# Nanobody swaps against a DUF4168 protein

The target is a DUF4168 domain-containing protein from Cyanophyceae.

Target sequence: MPTRLTLTLLLLLTCLHRPAWGQATPSDDRIQRYALIVLELEPIRQAHLEEARRLLGTVNTSGNLCGERNLPTPVQTVCSRYFEKSQRLVEQRGLTIQEFNIITTQAQQDPNLSKRIQEAMLRQRKGF

Starting nanobody, numbered sequentially rather than by an antibody scheme: QVQLVESGGGLVQAGGSLRLSCTASGRISSNYVMAWFRQAPGKEREFLATVYWGSGRTYYMDSVKGRFTISRDKGKNTVYLQMDSLKPEDTAVYYCTADNYRDLYSDYWGQGTQVTVSS

This is the structural model for those sequences.
Amino acid sequence: MPTRLTLTLLLLLTCLHRPAWGQATPSDDRIQRYALIVLELEPIRQAHLEEARRLLGTVNTSGNLCGERNLPTPVQTVCSRYFEKSQRLVEQRGLTIQEFNIITTQAQQDPNLSKRIQEAMLRQRKGF
Amino acid sequence: QVQLVESGGGLVQAGGSLRLSCTASGRISSNYVMAWFRQAPGKEREFLATVYWGSGRTYYMDSVKGRFTISRDKGKNTVYLQMDSLKPEDTAVYYCTADNYRDLYSDYWGQGTQVTVSS
């Protein structure tokens, strides 16, 4: 299930985000934008892992490589670029980083929302 | 490498229309997504609209939906932003962007074009 792995890895990262208390379910438009962003972020995630693993000289690292400690400087640079690209992509598709992270957190806690997101991703994958 | 050049900005009366153009130098493949942003003095950059280069699919921020139209012309390697019913609050520098969503490093921005809407 690449969808759930993708959602987990995209909790970004820079700032306060609110707990999912008392907020409304995202609109269909927000869900469509979120689903599209997740689909587009996956190849970026793979590209940074591939480059980081090449620089490390190993093939078996965690999926959260950039969260590990004591990374060599070239790998830190790849990770910084990955985070920067990801944040810009979210913005360029019309969500703030905070909105994106809130939807991610809500989907982890609400199976119906997660299902709606997965369905949206399937529809958009067919349009690719 | 891709370079983006915006044009078509200027001074326009409230209620008027303006069409911005953004021409890319270099090949834009079907994996590219192009977008317009704006930034008014002292404010954060604001996303406006997106068009997918391949499919032509579009997305709009609610604040401009119905007034602004994004489109692209593959033959001219150009994306457009048609802005209708302009308001003084639309005054900003408008930026064109392009990114290949399959590539970590393909994320390009134009230099911006000024739009000023007078009352």
């Amino acid at each position: 299930m690449p969808t759930r792995l993708t959602l987990t890895l995209l909790l970004l990262l820079t700032c306060l985000h609110r707990p999912a208390w008392g907020q409304a379910t995202p609109s269909d438009d927000r869900i469509q934008r979120y689903a599209l962003i997740v689909l587009e972020l996956e190849p970026i995630r793979q590209a940074h892992l591939e480059e980081a693993r090449r620089l490390l000289g190993t093939v078996n690292t965690s999926g959260n490589l950039c969260g590990e400690r004591n990374l060599p400087t070239p790998v830190q640079t790849v990770c910084s670029r990955y985070f920067e690209k990801s944040q810009r992509l979210v913005e360029q598709r019309g969500l703030t980083i905070q909105e994106f992270n809130i939807i991610t957190t809500q989907a982890q806690q609400d199976p119906n929302l997660s299902k709606r997101i997965q369905e949206a991703m399937l529809r958009q994958r067919k349009g690719f | 490498q891709v370079q983006l050049v915006e044009s078509g900005g200027g001074l326009v009366q409230a209620g008027g229309s303006l069409r911005l153009s953004c021409t890319a130098s270099g090949r834009i493949s079907s994996n590219y997504v192009m977008a317009w942003f704006r930034q008014a003095p002292g404010k954060e950059r604001e996303f406006l609209a997106t068009v997918y280069w391949g499919s032509g699919r579009t997305y709009y921020m609610d604040s401009v939906k119905g007034r602004f139209t994004i489109s692209r012309d593959k033959g001219k390697n150009t994306v457009y932003l048609q802005m209708d019913s302009l308001k003084p609050e639309d005054t900003a520098v408008y930026y064109c962007t392009a990114d290949n969503y399959r590539d970590l490093y393909s994320d390009y921005w134009g230099q911006g074009t000024q739009v000023t809407v007078s009352s």

All structures and binding changes here are a computational model's predictions, not laboratory observations.

## 1. D107->S

Swapping D107->S in CDR3 is predicted to destabilize the complex. The aspartate rests against target R88 and hydrogen-bonds to target Q92, while the shorter serine only grazes Q92. The nanobody also moves, gaining some contacts and losing others, including the salt bridge from its R45 to target E91, so the cost may not be purely local. The starting sequence remains the reference, the design to beat.

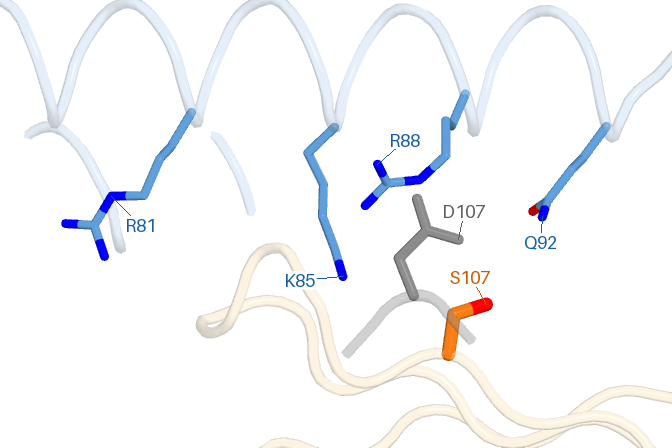
D107->S, with the old side chain in gray, the new one in orange, and target R81, K85, R88 and Q92 in blue. The close-ups each come from a single predicted structure, whose polar contacts are dashed; the text follows the consensus of the predictions, so the two can differ.

## 2. N100->L

With N100->L in CDR3, predicted binding is essentially unchanged. The asparagine hardly reaches target K85, whereas the leucine hydrogen-bonds to it through the backbone, which needs no particular side chain. Binder D62 and D99 gain salt bridges to target R30 and K85, but framework contacts with target E91 and R93 disappear. These changes may cancel out, and the swap is not kept.

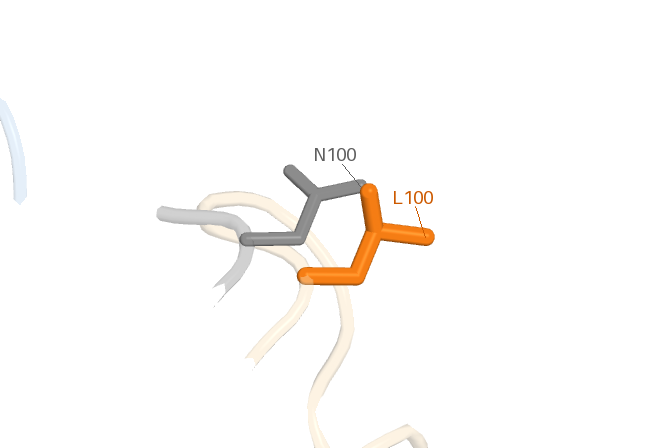
N100->L, with no target residue near enough to draw.

## 3. Y101->N, R102->S and Y105->L

The design combining Y101->N, R102->S and Y105->L is expected to be a much weaker binder. In the reference, Y101 lies against target E40, R102 brushes target P43, and Y105 hydrogen-bonds to target E51 while leaning on target R81. The variant cannot be placed reliably. Removing two aromatic rings from CDR3 plausibly costs contact surface, though no single swap can be blamed.

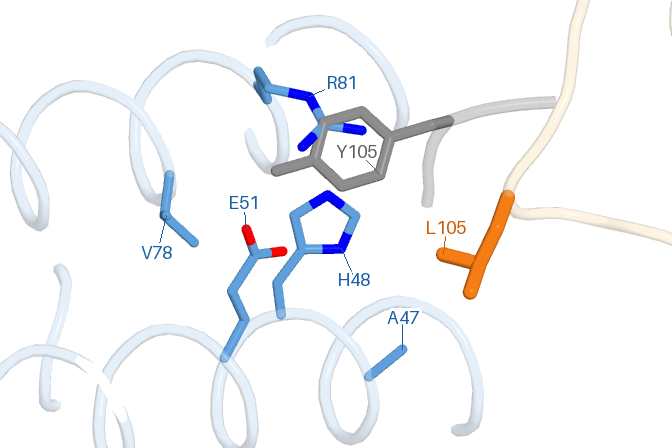
Y105->L beside target A47, H48, E51, V78 and R81.

## 4. R57->A and S106->P

Together, R57->A and S106->P are predicted to destabilize the complex severely. Alanine cannot reproduce the hydrogen bond from R57, in CDR2, to target Q124. Proline restricts the backbone and lacks an amide hydrogen, so it could upset the backbone hydrogen bond between binder S106 and target K85. With no dependable structure for this design, both explanations are tentative.

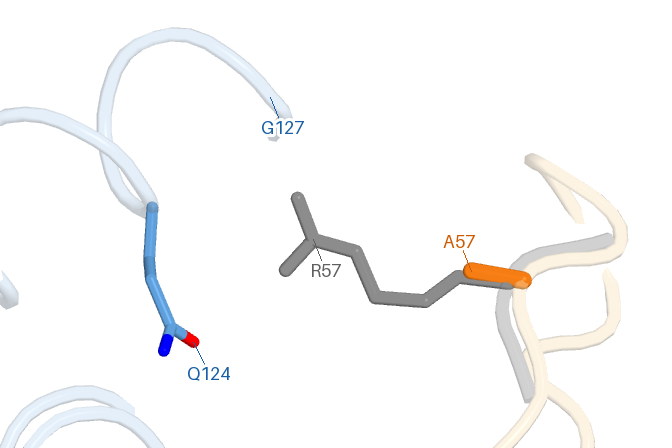
R57->A, overlaid on the reference pose, near target Q124 and G127.

## 5. V33->Q, D99->A and D107->W

A weaker binder is expected from V33->Q, D99->A and D107->W. In the reference, V33 in CDR1 touches target R93, D99 forms a salt bridge with that arginine, and D107 meets target R88 and Q92. The new binding mode is uncertain. Losing two acids opposite a basic surface is a likely cost, but it cannot be separated from the added bulk at 33 and 107.

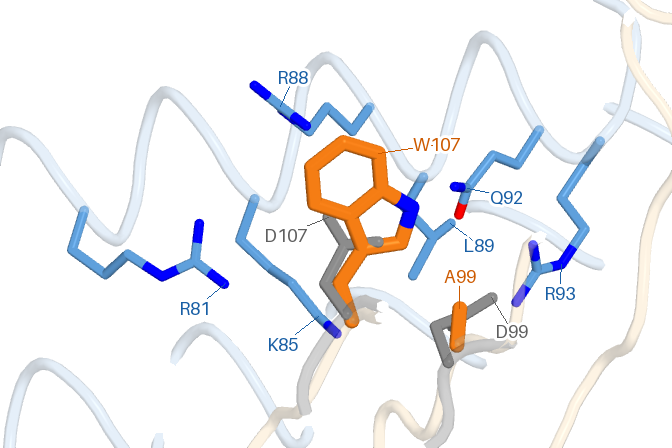
D107->W and D99->A, overlaid on the reference pose, with target R81, K85, R88, L89, Q92 and R93.

## 6. D99->Q

On its own, D99->Q is predicted to destabilize the complex greatly. Glutamine can hydrogen-bond but lacks the charge behind the aspartate's salt bridge to target R93. Its own contacts cannot be assigned with confidence, yet this single swap suggests that position 99 needs an acid. The reference is still the starting nanobody.

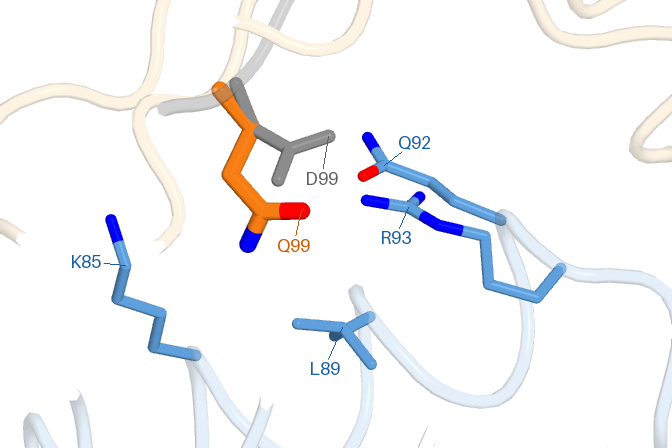
D99->Q among target K85, L89, Q92 and R93.

## 7. D99->E and Y101->L

Pairing D99->E with Y101->L leaves predicted stability about where it was. The longer acid bridges to target K85 and R88 in place of R93, and leucine keeps the tyrosine's contact with target E40. Elsewhere, binder D62 gains a salt bridge to target R33 while binder R45 loses its bridge to target E91. Retaining the charge at 99 may be why the pair is tolerated. Neither swap is carried forward.

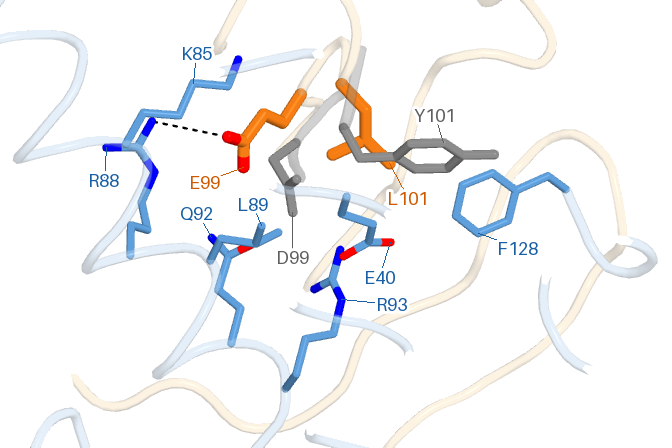
Y101->L and D99->E with target E40, K85, R88, L89, Q92, R93 and F128.

## 8. Y101->F

The swap Y101->F is predicted to stabilize the complex. Tyrosine sits against target E40, but phenylalanine settles among target I44, K85, R88, L89 and Q92. Without a hydroxyl to satisfy, the ring is probably easier to bury between hydrophobic residues and the carbon stems of lysine and arginine.

Target R93 changes partners too, giving up binder D99 and F47 for a hydrogen bond with Y52 and contact with Y59. This design becomes the reference.

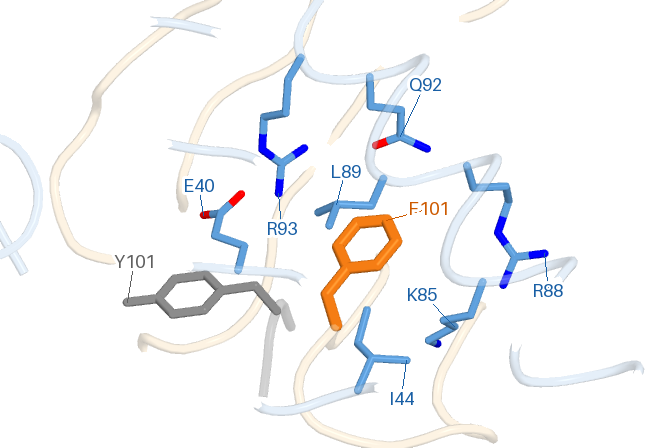
Y101->F with target E40, I44, K85, R88, L89, Q92 and R93.

## 9. F101->W

Enlarging the ring with F101->W is expected to give a weaker binder. The nanobody repositions, and tryptophan meets target P43 instead of the patch around target I44 and L89. In this sequence context, the larger ring apparently fails to settle where phenylalanine does. The reference keeps F101.

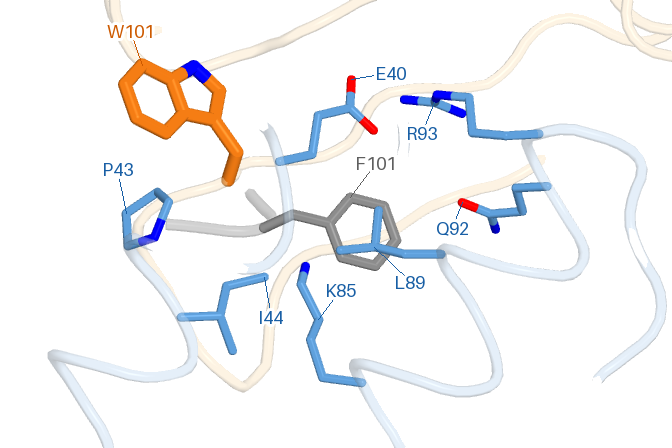
F101->W near target E40, P43, I44, K85, L89, Q92 and R93.

## 10. Y59->F, F101->W and L104->V

The combination of Y59->F, F101->W and L104->V is predicted to stabilize the complex. This time W101 lies against target E40, I44 and L89. In CDR2, F59 retains the tyrosine's contacts with target L36 and R93 but lets go of R33. V104 trades the leucine's packing against target R81 and Y82 for A47 and E51, keeping the H48 contact and a backbone hydrogen bond to R81. Binder Y105 also regains its hydrogen bond to target E51.

Since tryptophan alone is unfavorable, its companions evidently matter. A smaller residue at 104 might let CDR3 seat the larger ring, but neither companion is tested alone. All three swaps enter the reference.

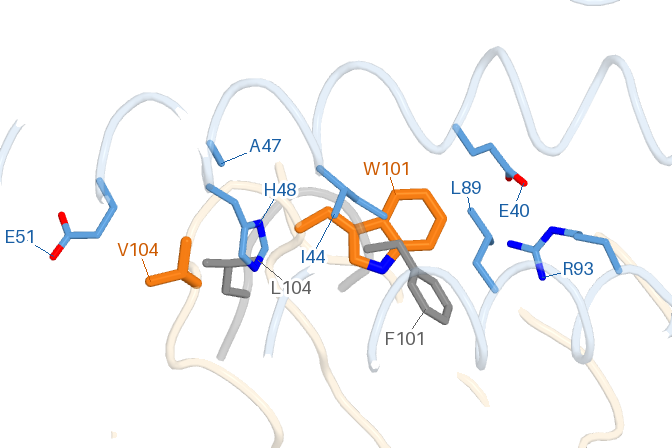
F101->W and L104->V with target E40, I44, A47, H48, E51, L89 and R93.

## 11. R57->N and S106->A

A far weaker binder is expected when R57->N accompanies S106->A. The arginine lies against target F128, whereas the shorter asparagine only skims target G127. Binder position 106 makes marginal contact either way, with target R81 and K85 as serine and K85 alone as alanine. New contacts from binder W101 and Y105 do not compensate. Lost reach at 57 is a plausible cause, but as in design 4, position 106 changes with it. Both swaps are dropped.

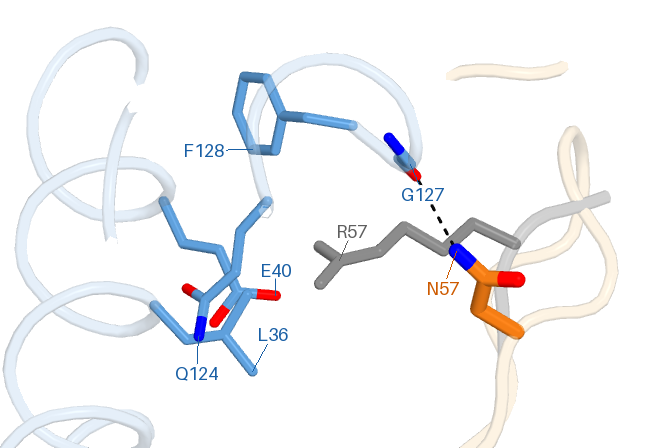
R57->N near target L36, E40, Q124, G127 and F128.

## 12. D99->E

Made alone in the current reference, D99->E is predicted to stabilize the complex. Both acids form a salt bridge with target K85, so the contacts do not explain the gain. The extra methylene may allow a more relaxed geometry, a benefit that could be absent or masked in the different loop of design 7. E99 is carried forward.

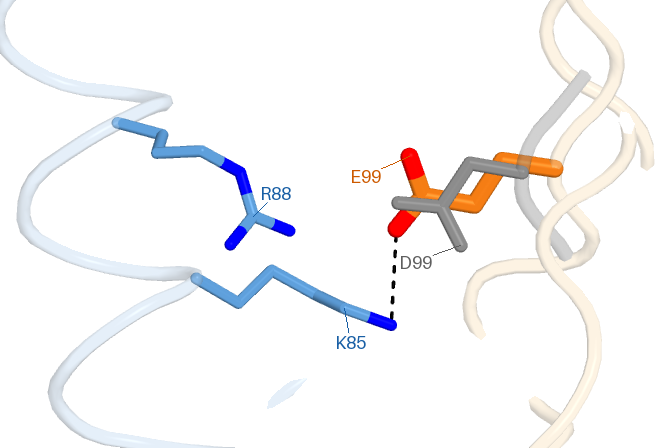
D99->E beside target K85 and R88.

## 13. V104->T

With V104->T, the nanobody is expected to be a much weaker binder. Threonine is nearly valine's shape, with a hydroxyl replacing one methyl. It still touches target A47 and H48 and has a backbone hydrogen bond to target R81, but loses the contact with E51. Partly burying a hydroxyl probably carries a desolvation cost. New salt bridges from binder E99 and D107 to target R88 do not rescue the design, and valine stays.

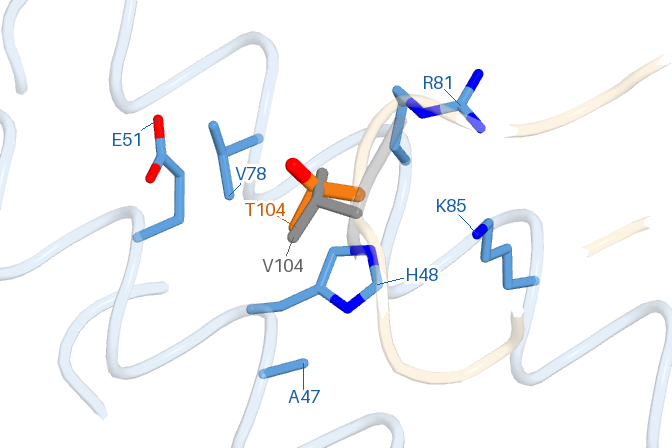
V104->T among target A47, H48, E51, V78, R81 and K85.

## 14. F59->L

No appreciable change in binding is predicted for F59->L. Leucine contacts target L36 and R93 just as phenylalanine does, suggesting that hydrophobic surface is enough here without an aromatic ring. The reference retains F59.

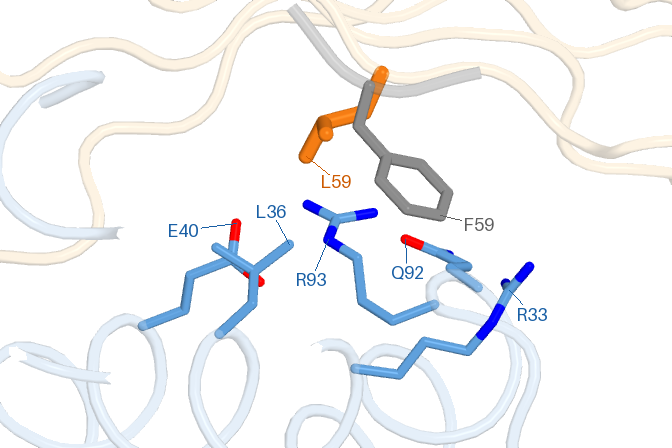
F59->L with target R33, L36, E40, Q92 and R93.

## 15. T50->D and Y52->F

Two CDR2 swaps, T50->D and Y52->F, are together predicted to stabilize the complex. Threonine scarcely reaches target R93, while aspartate forms a salt bridge with it. F52 stays against target E40 but loses the tyrosine's hydrogen bond to it and the contact with target F128.

Binder R57 gives up its hydrogen bonds to target Q124 and pairs with E40, although this brings it near the positive R93. Binder V104 exchanges target A47 for V78. The new charge pairs probably outweigh the losses, but the credit cannot be divided between the swaps. Both are kept.

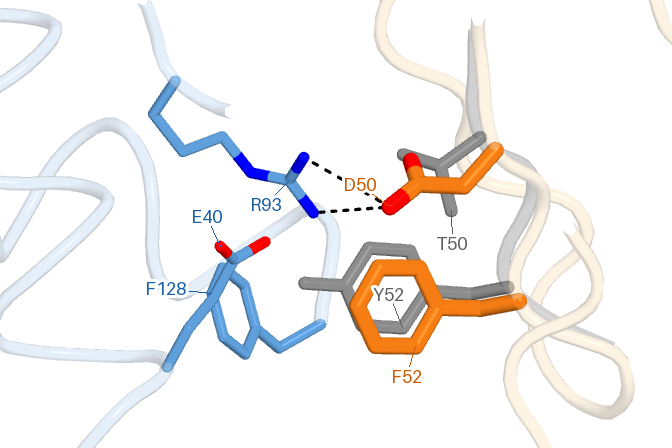
Y52->F and T50->D beside target E40, R93 and F128.

## What the target wants from a binder

The best design overall is design 15, which carries T50->D, Y52->F, Y59->F, D99->E, Y101->W and L104->V. It is expected to be a far stronger binder than the starting nanobody, and its interface is modelled with confidence.

Final sequence: QVQLVESGGGLVQAGGSLRLSCTASGRISSNYVMAWFRQAPGKEREFLADVFWGSGRTFYMDSVKGRFTISRDKGKNTVYLQMDSLKPEDTAVYYCTAENWRDVYSDYWGQGTQVTVSS

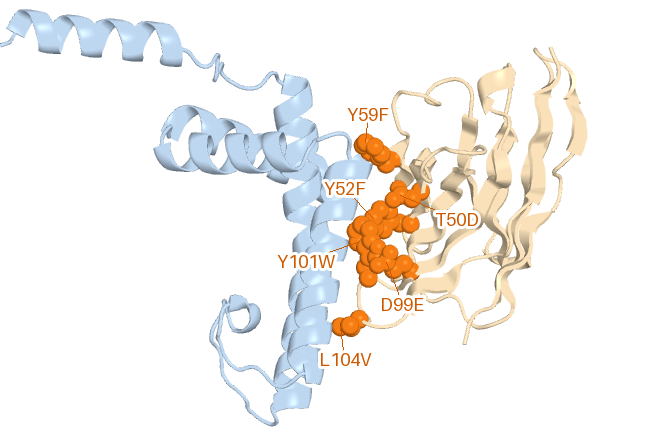
The whole final complex, with the target in pale blue, the binder in pale orange and the side chains that differ from the start as orange spheres.

The predictions favor acids facing the target's basic residues: glutamate at binder position 99 for target K85 and, alongside F52, aspartate at 50 for target R93. They also favor a hydrophobic ring at 101 against target I44 and L89, with tryptophan helping only in the company of F59 and V104. Position 104 suits a nonpolar side chain beside target H48, and 59 accepts phenylalanine or leucine against target L36.

The clearest things to avoid are neutralizing 99 and putting a hydroxyl at 104, and shortening D107 to serine is also disfavored. Binder R57, Y105 and S106 change only in combined swaps, but all of those designs are predicted to bind much more weakly, so these residues are best preserved.